Side-chain replacements in an antibody Fv against a GIY-YIG domain protein

The starting design is an antibody Fv modelled against the C-terminal helix and a neighbouring strand of a GIY-YIG domain-containing protein from a Nitrospinota bacterium. Every structure and binding outcome here comes from computation, and none has been measured.

Target sequence: MTDSGLYAIVLSLSRPKRVKVGKRGVSDFEKGTYIYIGSGRRNLSKRIARHKRSEKTFRWHIDYFRNHCRWVGALVYTDIVDECELAMRIEKAISGARHHKRFGASDCRCKGHLVFTGVTAEAAMRMIEYKI

Starting design: VH: EVQLQESGPSLVKPSQTLSLTCSVTGDSVFFLSWSWIRKFPGNKLEYMGYIGTEDFTLYHPSLKSRISITRDTSKNQYYLQLNSVTTEDTATYYCASNRLDVWGAGTTVTVSS VL: DIVLTQSPATLSVTPGDSVSLSCRASQSVKNDLHWYQQKSHESPRLLIKYSSTLESGIPSRFSGSGSGTDFTLSINSVETEDFGMYFCQQAQEAHLTFGGGTKLEIK

Co-folded model of the target and the binder:
């Protein structure tokens, strides 16, 4: 195993939050479940661990949002190579939405890599694990 | 090739706790999600719940107050505990893989005095 | 809960007959509808996934169709090994549910 692939980190936001996300500016985040899709080439495990940590130097859009949320878990994919495909499949699996356009999508043309759903994090993880 | 096998008592008295084990071979119980299903007399199937990655669980709403699903990665097993059983819990209990495509053989549990 | 209603409850046929079994959902399940066979003294066996996709190792005489709320399992030229119970199951929602079953029996 070369420690590479895609990941989906699952976060739960218990209260609505207004968050300044780097140069994107201030965004409103609804209470609910968020799934952030990313990848790693040689450092997948370390990148997931970094997202879990509360203290870090902020570099990515997700860093500004992470600490407002409860960490639920992470899913790893080696059979899917396209972040945009994974984001679309997760969105469909949980009947979600990508309200924050282009979030985390600097290298692609899709709607973004942050999927929102109003269902519980446990239900969302079950549906993702079942369907993908 | 994944294989599942249930084990546990065939008879449990009312008000006691039903405890079942699912032994998994051919894959690690740590990965993916694992389910418990039961079939009542009269051929009615009920999805009882699952345990997934990070040990998160989802339970049938009617069972939520008395069900527990856990796992032990060192033994490659996962478990069902159902508290305060009644005769209405008499059923054949199955463990099953993530997408319900691989099932154990089932174990029949009778709840009776 | 998404309720799945199967009909008929019992279907008596002669080997060689072609049959259709119905499953209706109380709300749309899109194509997240799956079919299982359970013979006497056996565990359930997945036949059809996602409404119409045949599981590996299942004979081609089985087929599935439908989407939304109305689904059909068809068996072309029933064989003696096909008698038993048939269940539909939805996975549109995390709380998975099964239909009440159709018993396929020899006439």
């Amino acid at each position: 195993m070369t420690d590479s692939g895609l990941y989906a980190i699952v976060l739960s936001l218990s209260r609505p939050k207004r968050v300044k996300v780097g140069k994107r500016g201030v965004s409103d985040f609804e209470k609910g479940t968020y799934i952030y899709i990313g990848s790693g080439r040689r450092n997948l495990s370390k990148r997931i661990a970094r997202h879990k940590r509360s203290e870090k130097t902020f570099r990515w859009h997700i860093d500004y949002f992470r600490n407002h949320c409860r960490w639920v878990g992470a899913l790893v994919y080696t059979d899917i190579v396209d972040e945009c495909e994974l984001a679309m499949r997760i969105e469909k699996a949980i009947s979600g939405a990508r309200h924050h356009k282009r979030f985390g999508a600097s290298d692609c043309r899709c709607k973004g890599h942050l999927v929102f759903t109003g269902v519980t994090a446990e239900a969302a993880m079950r549906m993702i694990e079942y369907k993908i | 090739e994944v294989q599942l096998q249930e084990s546990g008592p065939s008879l449990v008295k009312p008000s006691q706790t039903l405890s079942l084990t699912c032994s998994v071979t051919g894959d690690s119980v740590f990965f993916l999600s694992w389910s418990w299903i039961r079939k009542f007399p009269g051929n009615k199937l009920e999805y009882m719940g699952y345990i997934g990655t990070e040990d998160f669980t989802l339970y049938h709403p009617s069972l939520k107050s008395r069900i527990s699903i856990t796992r032990d990665t060192s033994k490659n097993q996962y478990y069902l505990q159902l508290n305060s059983v009644t005769t209405e819990d008499t059923a054949t209990y199955y463990c099953a893989s993530n997408r319900l495509d691989v099932w154990g053989a089932g174990t029949t549990v009778t709840v009776s005095s | 809960d998404i309720v799945l209603t199967q009909s008929p409850a019992t279907l008596s046929v002669t080997p060689g007959d072609s049959v259709s079994l119905s499953c209706r959902a109380s709300q749309s399940v899109k194509n997240d509808l799956h079919w299982y066979q359970q013979k006497s003294h056996e565990s359930p066996r997945l036949l059809i996934k996602y409404s119409s996709t045949l599981e590996s190792g299942i004979p081609s005489r089985f087929s599935g169709s439908g989407s939304g709320t109305d689904f059909t399992l068809s068996i072309n030229s029933v064989e003696t090994e096909d008698f038993g119970m048939y269940f539909c199951q939805q996975a549109q929602e995390a709380h998975l549910t099964f239909g009440g079953g159709t018993k396929l029996e020899i006439k």

HC and LC mark the binder's heavy and light chains, each numbered sequentially, and residues without a prefix belong to the target. On the helix, R126 hydrogen-bonds with HC Y47, Y50 and N98, and E129 with HC T53 and N98. LC Q89, A91 and L96 surround Y130, while HC R99 reaches the end of the target chain. LC D32 forms a salt bridge with K131, and HC F56 spans the helix and the strand residue V72. Each step is made on the best design so far, the template, and compared with it.

Q: What happens with HC S33->L / LC Q92->W?

A: The variant ranks far worse. In the template, HC S33 in CDR-H1 just grazes R126 and E129, and LC Q92 in CDR-L3 lies loosely against S95, M127 and K131. Both replacements add hydrophobic bulk near charged groups. Crowding is plausible, but the variant cannot be placed reliably on the target, so the cause is uncertain.

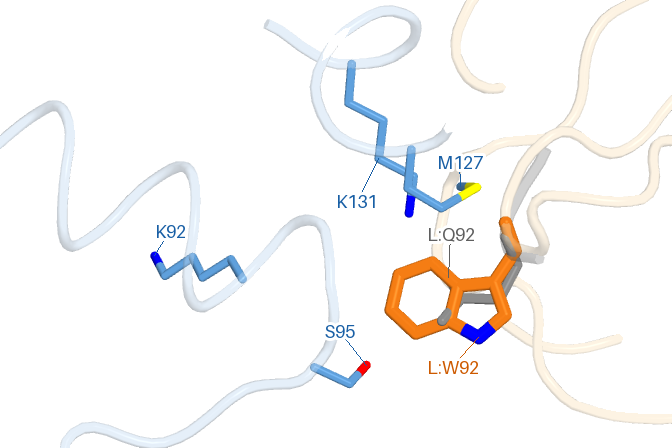
LC Q92->W near K92, S95, M127 and K131, laid onto the earlier pose, with the old side chain gray, the new one orange and target residues blue. Throughout, dashed lines are the polar contacts of just the one model drawn; some don't hold up in repeat predictions, and the text doesn't count them.

Q: How does HC Y50->F / E54->D fare?

A: It is inferior by the score. In CDR-H2, HC Y50 rests on R126 and hydrogen-bonds to its backbone, while HC E54 lies against G73. Phenylalanine lacks the hydroxyl, and aspartate keeps the negative charge on a shorter arm. With no dependable pose, neither can be singled out.

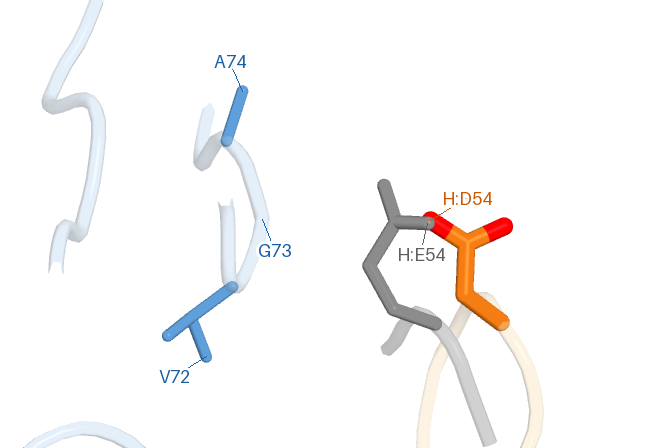
HC E54->D beside V72, G73 and A74, laid onto the earlier pose.

Q: What comes of HC G52->S / T53->S?

A: This pair is expected to hurt binding. HC G52 sits close to E129, and HC T53 hydrogen-bonds to E129 while leaning on L75. The serines add a side chain at the first position and remove a methyl group at the second. Either might unsettle CDR-H2, though the variant's placement is too uncertain to tell.

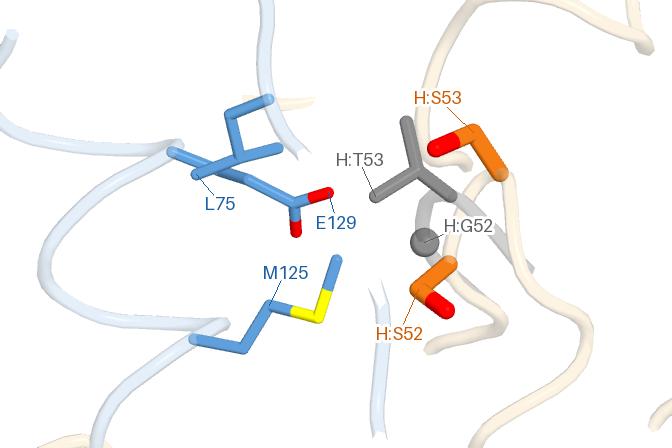
HC G52->S / T53->S with L75, M125 and E129.

Q: Where does HC G52->L / F56->Y rank?

A: Far below the template. Leucine brings bulk next to E129, and tyrosine adds a hydroxyl to a ring that lay against V72, E122 and M125. No trustworthy pose emerges. Both pairs that enlarge HC G52 lose ground, which hints at limited room there without isolating it.

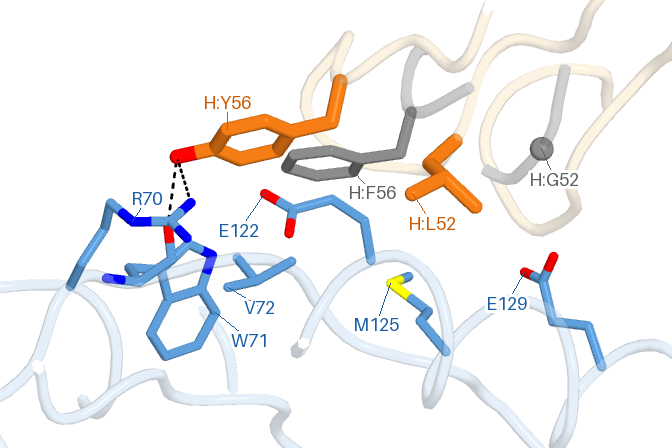
HC G52->L / F56->Y with R70, W71, V72, E122, M125 and E129.

Q: What is the effect of HC S33->T / L58->V?

A: The design is much inferior by the score. Threonine adds a branch beside R126 and E129, while valine shortens the CDR-H2 side chain that rested on R126. Crowding or lost reach could be responsible, but the model offers no settled arrangement to inspect.

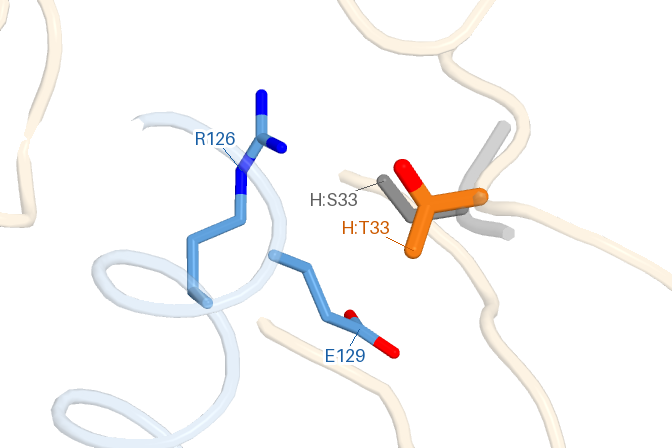
HC S33->T near R126 and E129, laid onto the earlier pose.

Q: How does HC S33->N / LC L96->Q compare?

A: It ranks much worse, and its pose is unresolved. LC L96 in CDR-L3 gives the Y130 ring a nonpolar surface, which glutamine would make polar. Asparagine also enlarges HC S33, as in two other poor variants, although each carried a second replacement.

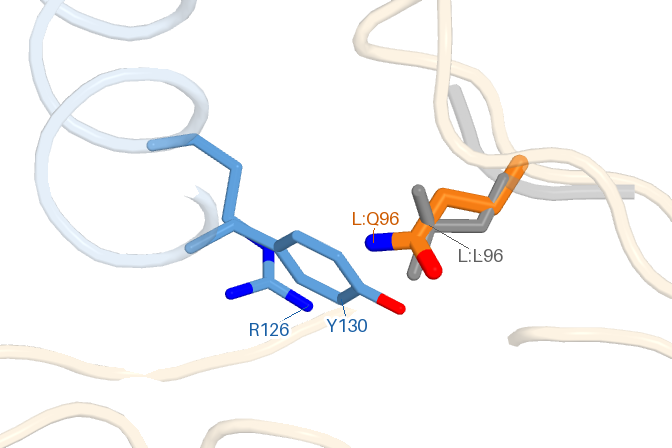
LC L96->Q beside R126 and Y130, laid onto the earlier pose.

Q: What does HC E54->V do?

A: It ranks better and becomes the template. Glutamate lay against G73, whereas valine only brushes A74 and M125, and HC T53 loses its contact with L75. Added contact therefore does not explain the gain. The benefit may come from removing a negative charge beside a largely nonpolar patch.

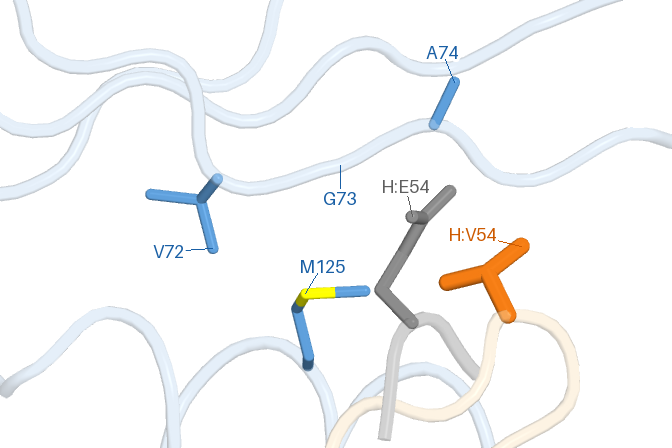
HC E54->V with V72, G73, A74 and M125.

Q: What follows from HC R99->M / LC A94->M?

A: The pair is expected to hurt binding greatly. HC R99 in CDR-H3 lies along Y130 and hydrogen-bonds to the backbones of Y130 and I132, bonds that a methionine side chain cannot donate. LC A94 in CDR-L3 fits against A123, R126 and M127, where a longer residue may lack room. Without a credible pose, both remain suspects.

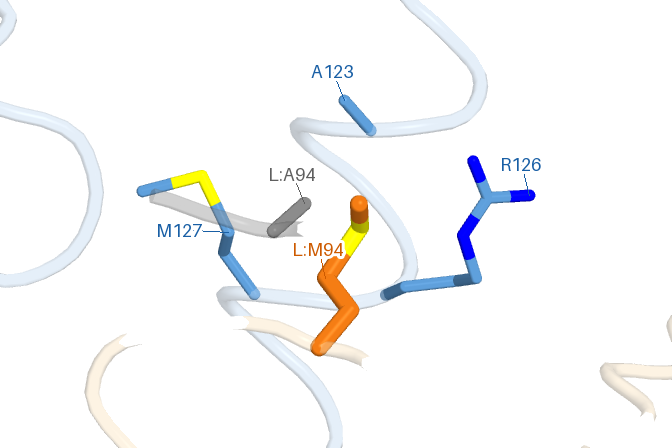
LC A94->M with A123, R126 and M127.

Q: How does LC Q89->T turn out?

A: It ranks worse. In this template the CDR-L3 glutamine touches Y130 only lightly, and the shorter threonine makes no consistent target contact. LC A94 also loses its contact with M127, so glutamine may help hold the loop against the helix.

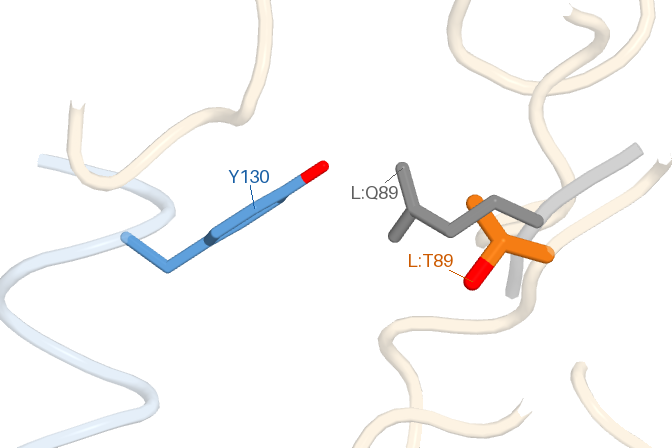
LC Q89->T near Y130.

Q: What about HC V54->S / LC Q92->R?

A: The ranking is about level, and the template stays. Serine trades valine's faint contacts for a hydrogen bond to the A74 backbone. Arginine hydrogen-bonds to S95 but brings its positive charge close to K131. Repulsion may offset the new bonds, or both replacements may matter little.

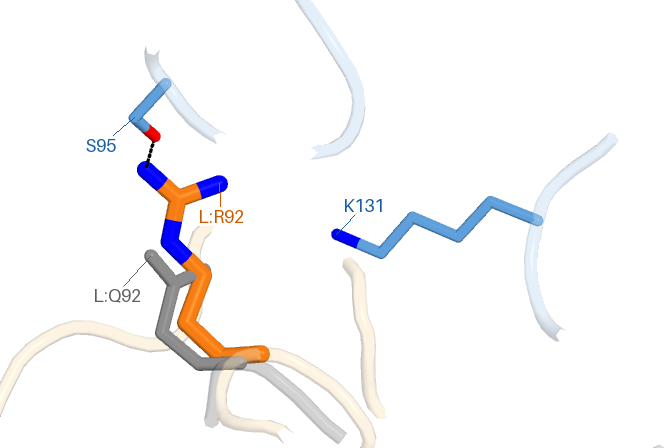
LC Q92->R with S95 and K131.

Q: What is the result of HC R99->P?

A: It is far inferior by the score, with no reliable pose. Proline can neither reach along Y130 nor supply arginine's hydrogen bonds to the Y130 and I132 backbones, and it constrains the short CDR-H3. Taken with the methionine variant, this single replacement suggests that arginine anchors the end of the target chain.

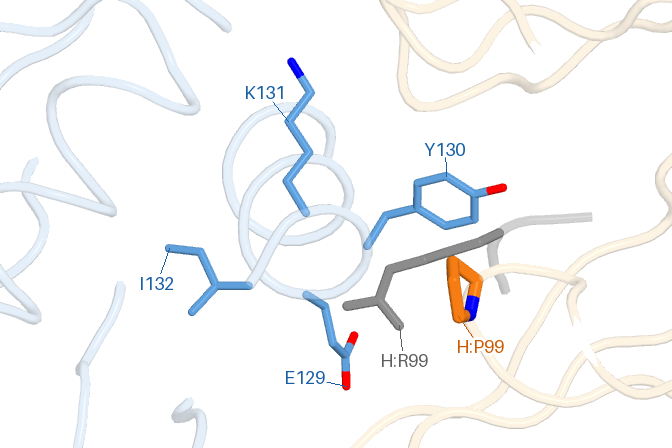
HC R99->P with E129, Y130, K131 and I132.

Q: How does HC Y50->W / F56->I perform?

A: It is superior by the score and is carried forward. Tryptophan gives up tyrosine's hydrogen bond to the R126 backbone but spreads across M125, R126 and E129. Isoleucine keeps phenylalanine's contacts with V72, E122 and M125, losing the one with A121, and HC T53 now nestles against E129. Broader coverage of the helix may explain the gain, though this step cannot divide the credit.

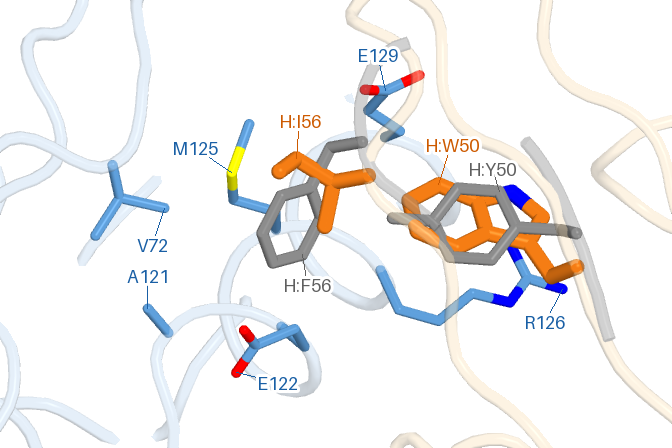
HC Y50->W / F56->I with V72, A121, E122, M125, R126 and E129.

Q: What happens with HC V54->I / L58->R?

A: The variant ranks worse. Isoleucine sits more firmly than valine, against G73 and M125. Arginine keeps leucine's contact with E122 but exchanges R126 for A123, with no salt bridge to E122. Losing nonpolar support for R126 and placing a like charge nearby may be the cost, though isoleucine could also contribute.

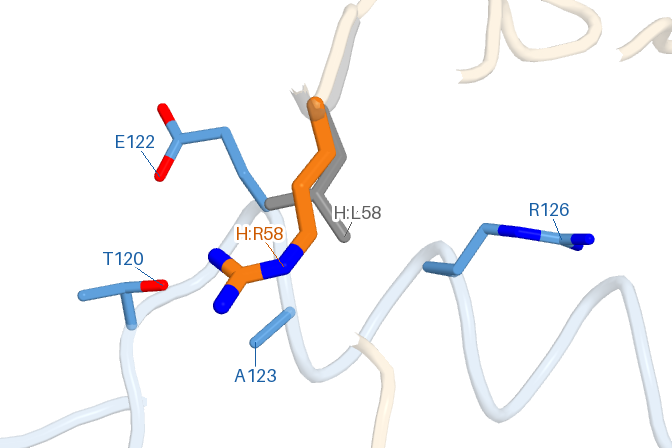
HC L58->R with T120, E122, A123 and R126.

Q: Where does HC S33->A / LC D32->E land?

A: It is expected to help binding and becomes the template. HC S33 hydrogen-bonded to E129 in the preceding template, and alanine only skims that residue. In CDR-L1, glutamate lies against K131 without aspartate's salt bridge. Two polar interactions disappear, so the contacts do not account for the improvement.

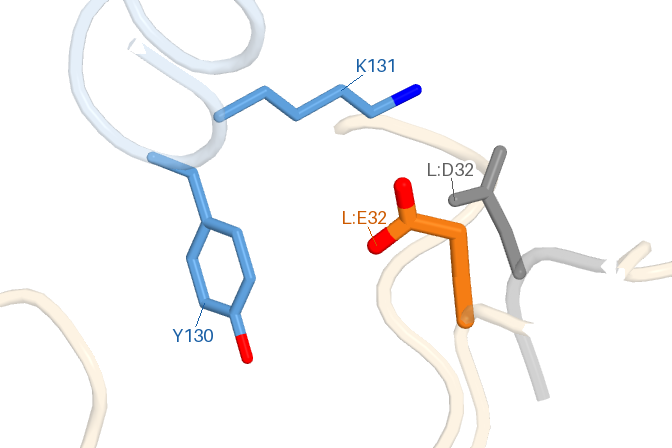
LC D32->E with Y130 and K131.

Q: What does HC W50->Y do to this template?

A: It ranks far worse. Tyrosine keeps the contact with R126 but loses those with M125 and E129, and HC T53 no longer presses against E129. This single replacement isolates the value of tryptophan, probably through its wider ring.

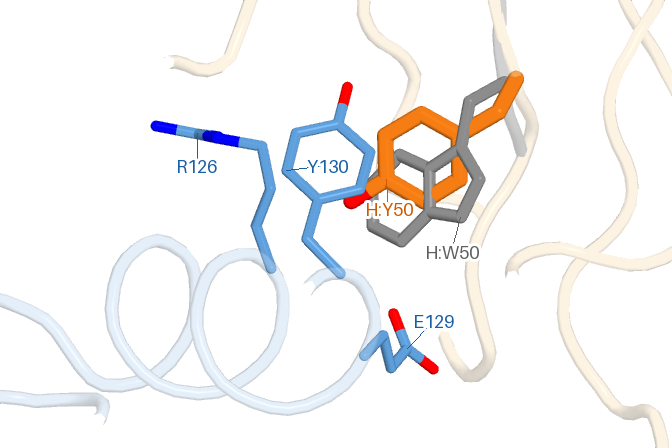
HC W50->Y with R126, E129 and Y130, with the old binder laid onto the new pose.

Q: And how does HC W50->Y / LC E32->D compare?

A: It is inferior by the score. Tyrosine rests on R126 and hydrogen-bonds to its backbone and to E129, and aspartate regains the K131 salt bridge. However, HC N98 loses a hydrogen bond to R126, and HC R99 loses both its side-on contact and its backbone bond with Y130. The new polar bonds apparently cannot replace these and the tryptophan surface. The drop is smaller than with tyrosine alone, so LC E32 is not clearly preferable to aspartate.

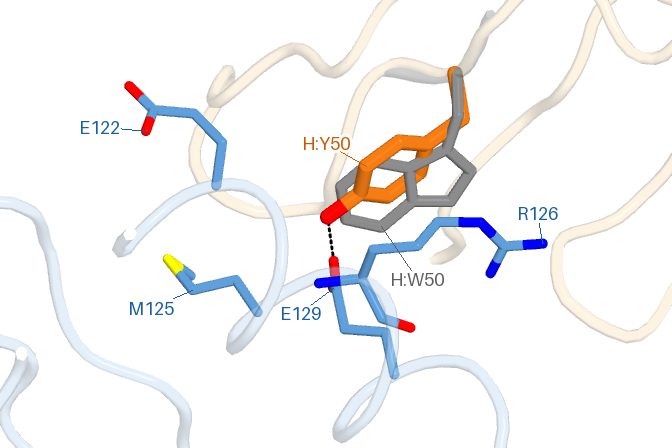
HC W50->Y with E122, M125, R126 and E129.

The best design carries HC S33->A / Y50->W / E54->V / F56->I and LC D32->E. It ranks far better than the start, and its predicted interface is moderately confident.

Final design: VH: EVQLQESGPSLVKPSQTLSLTCSVTGDSVFFLAWSWIRKFPGNKLEYMGWIGTVDITLYHPSLKSRISITRDTSKNQYYLQLNSVTTEDTATYYCASNRLDVWGAGTTVTVSS VL: DIVLTQSPATLSVTPGDSVSLSCRASQSVKNELHWYQQKSHESPRLLIKYSSTLESGIPSRFSGSGSGTDFTLSINSVETEDFGMYFCQQAQEAHLTFGGGTKLEIK

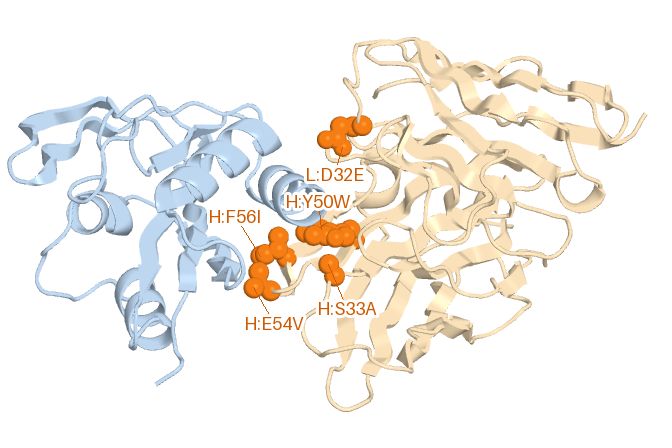
The final complex, with the target pale blue, the binder pale orange and side chains that differ from the start as orange spheres.

The predictions favor a binder that covers the target's final helix with nonpolar surface and secures it with hydrogen bonds. The clearest preferences are tryptophan at HC 50, across M125, R126 and E129, and arginine at HC 99, holding Y130 and I132. HC Y47, T53 and N98 supply hydrogen bonds to R126 and E129. Nonpolar HC I56 and L58 cover V72, E122, M125 and R126, while HC 54 appears best small and uncharged. On the light chain, A91 and L96 cradle Y130, H34 hydrogen-bonds to it, and glutamine is preferred to threonine at 89. Small LC A94 fits against the helix, and an acidic residue at LC 32 faces K131.

The predictions argue against tyrosine at HC 50, glutamate at HC 54 and proline at HC 99. On the weaker evidence of paired replacements, they also discourage enlarging HC 33, HC 52 or LC 94, making LC 96 polar, and shortening or charging HC 58. Extra hydrogen bonds or a salt bridge do not by themselves ensure better predicted binding.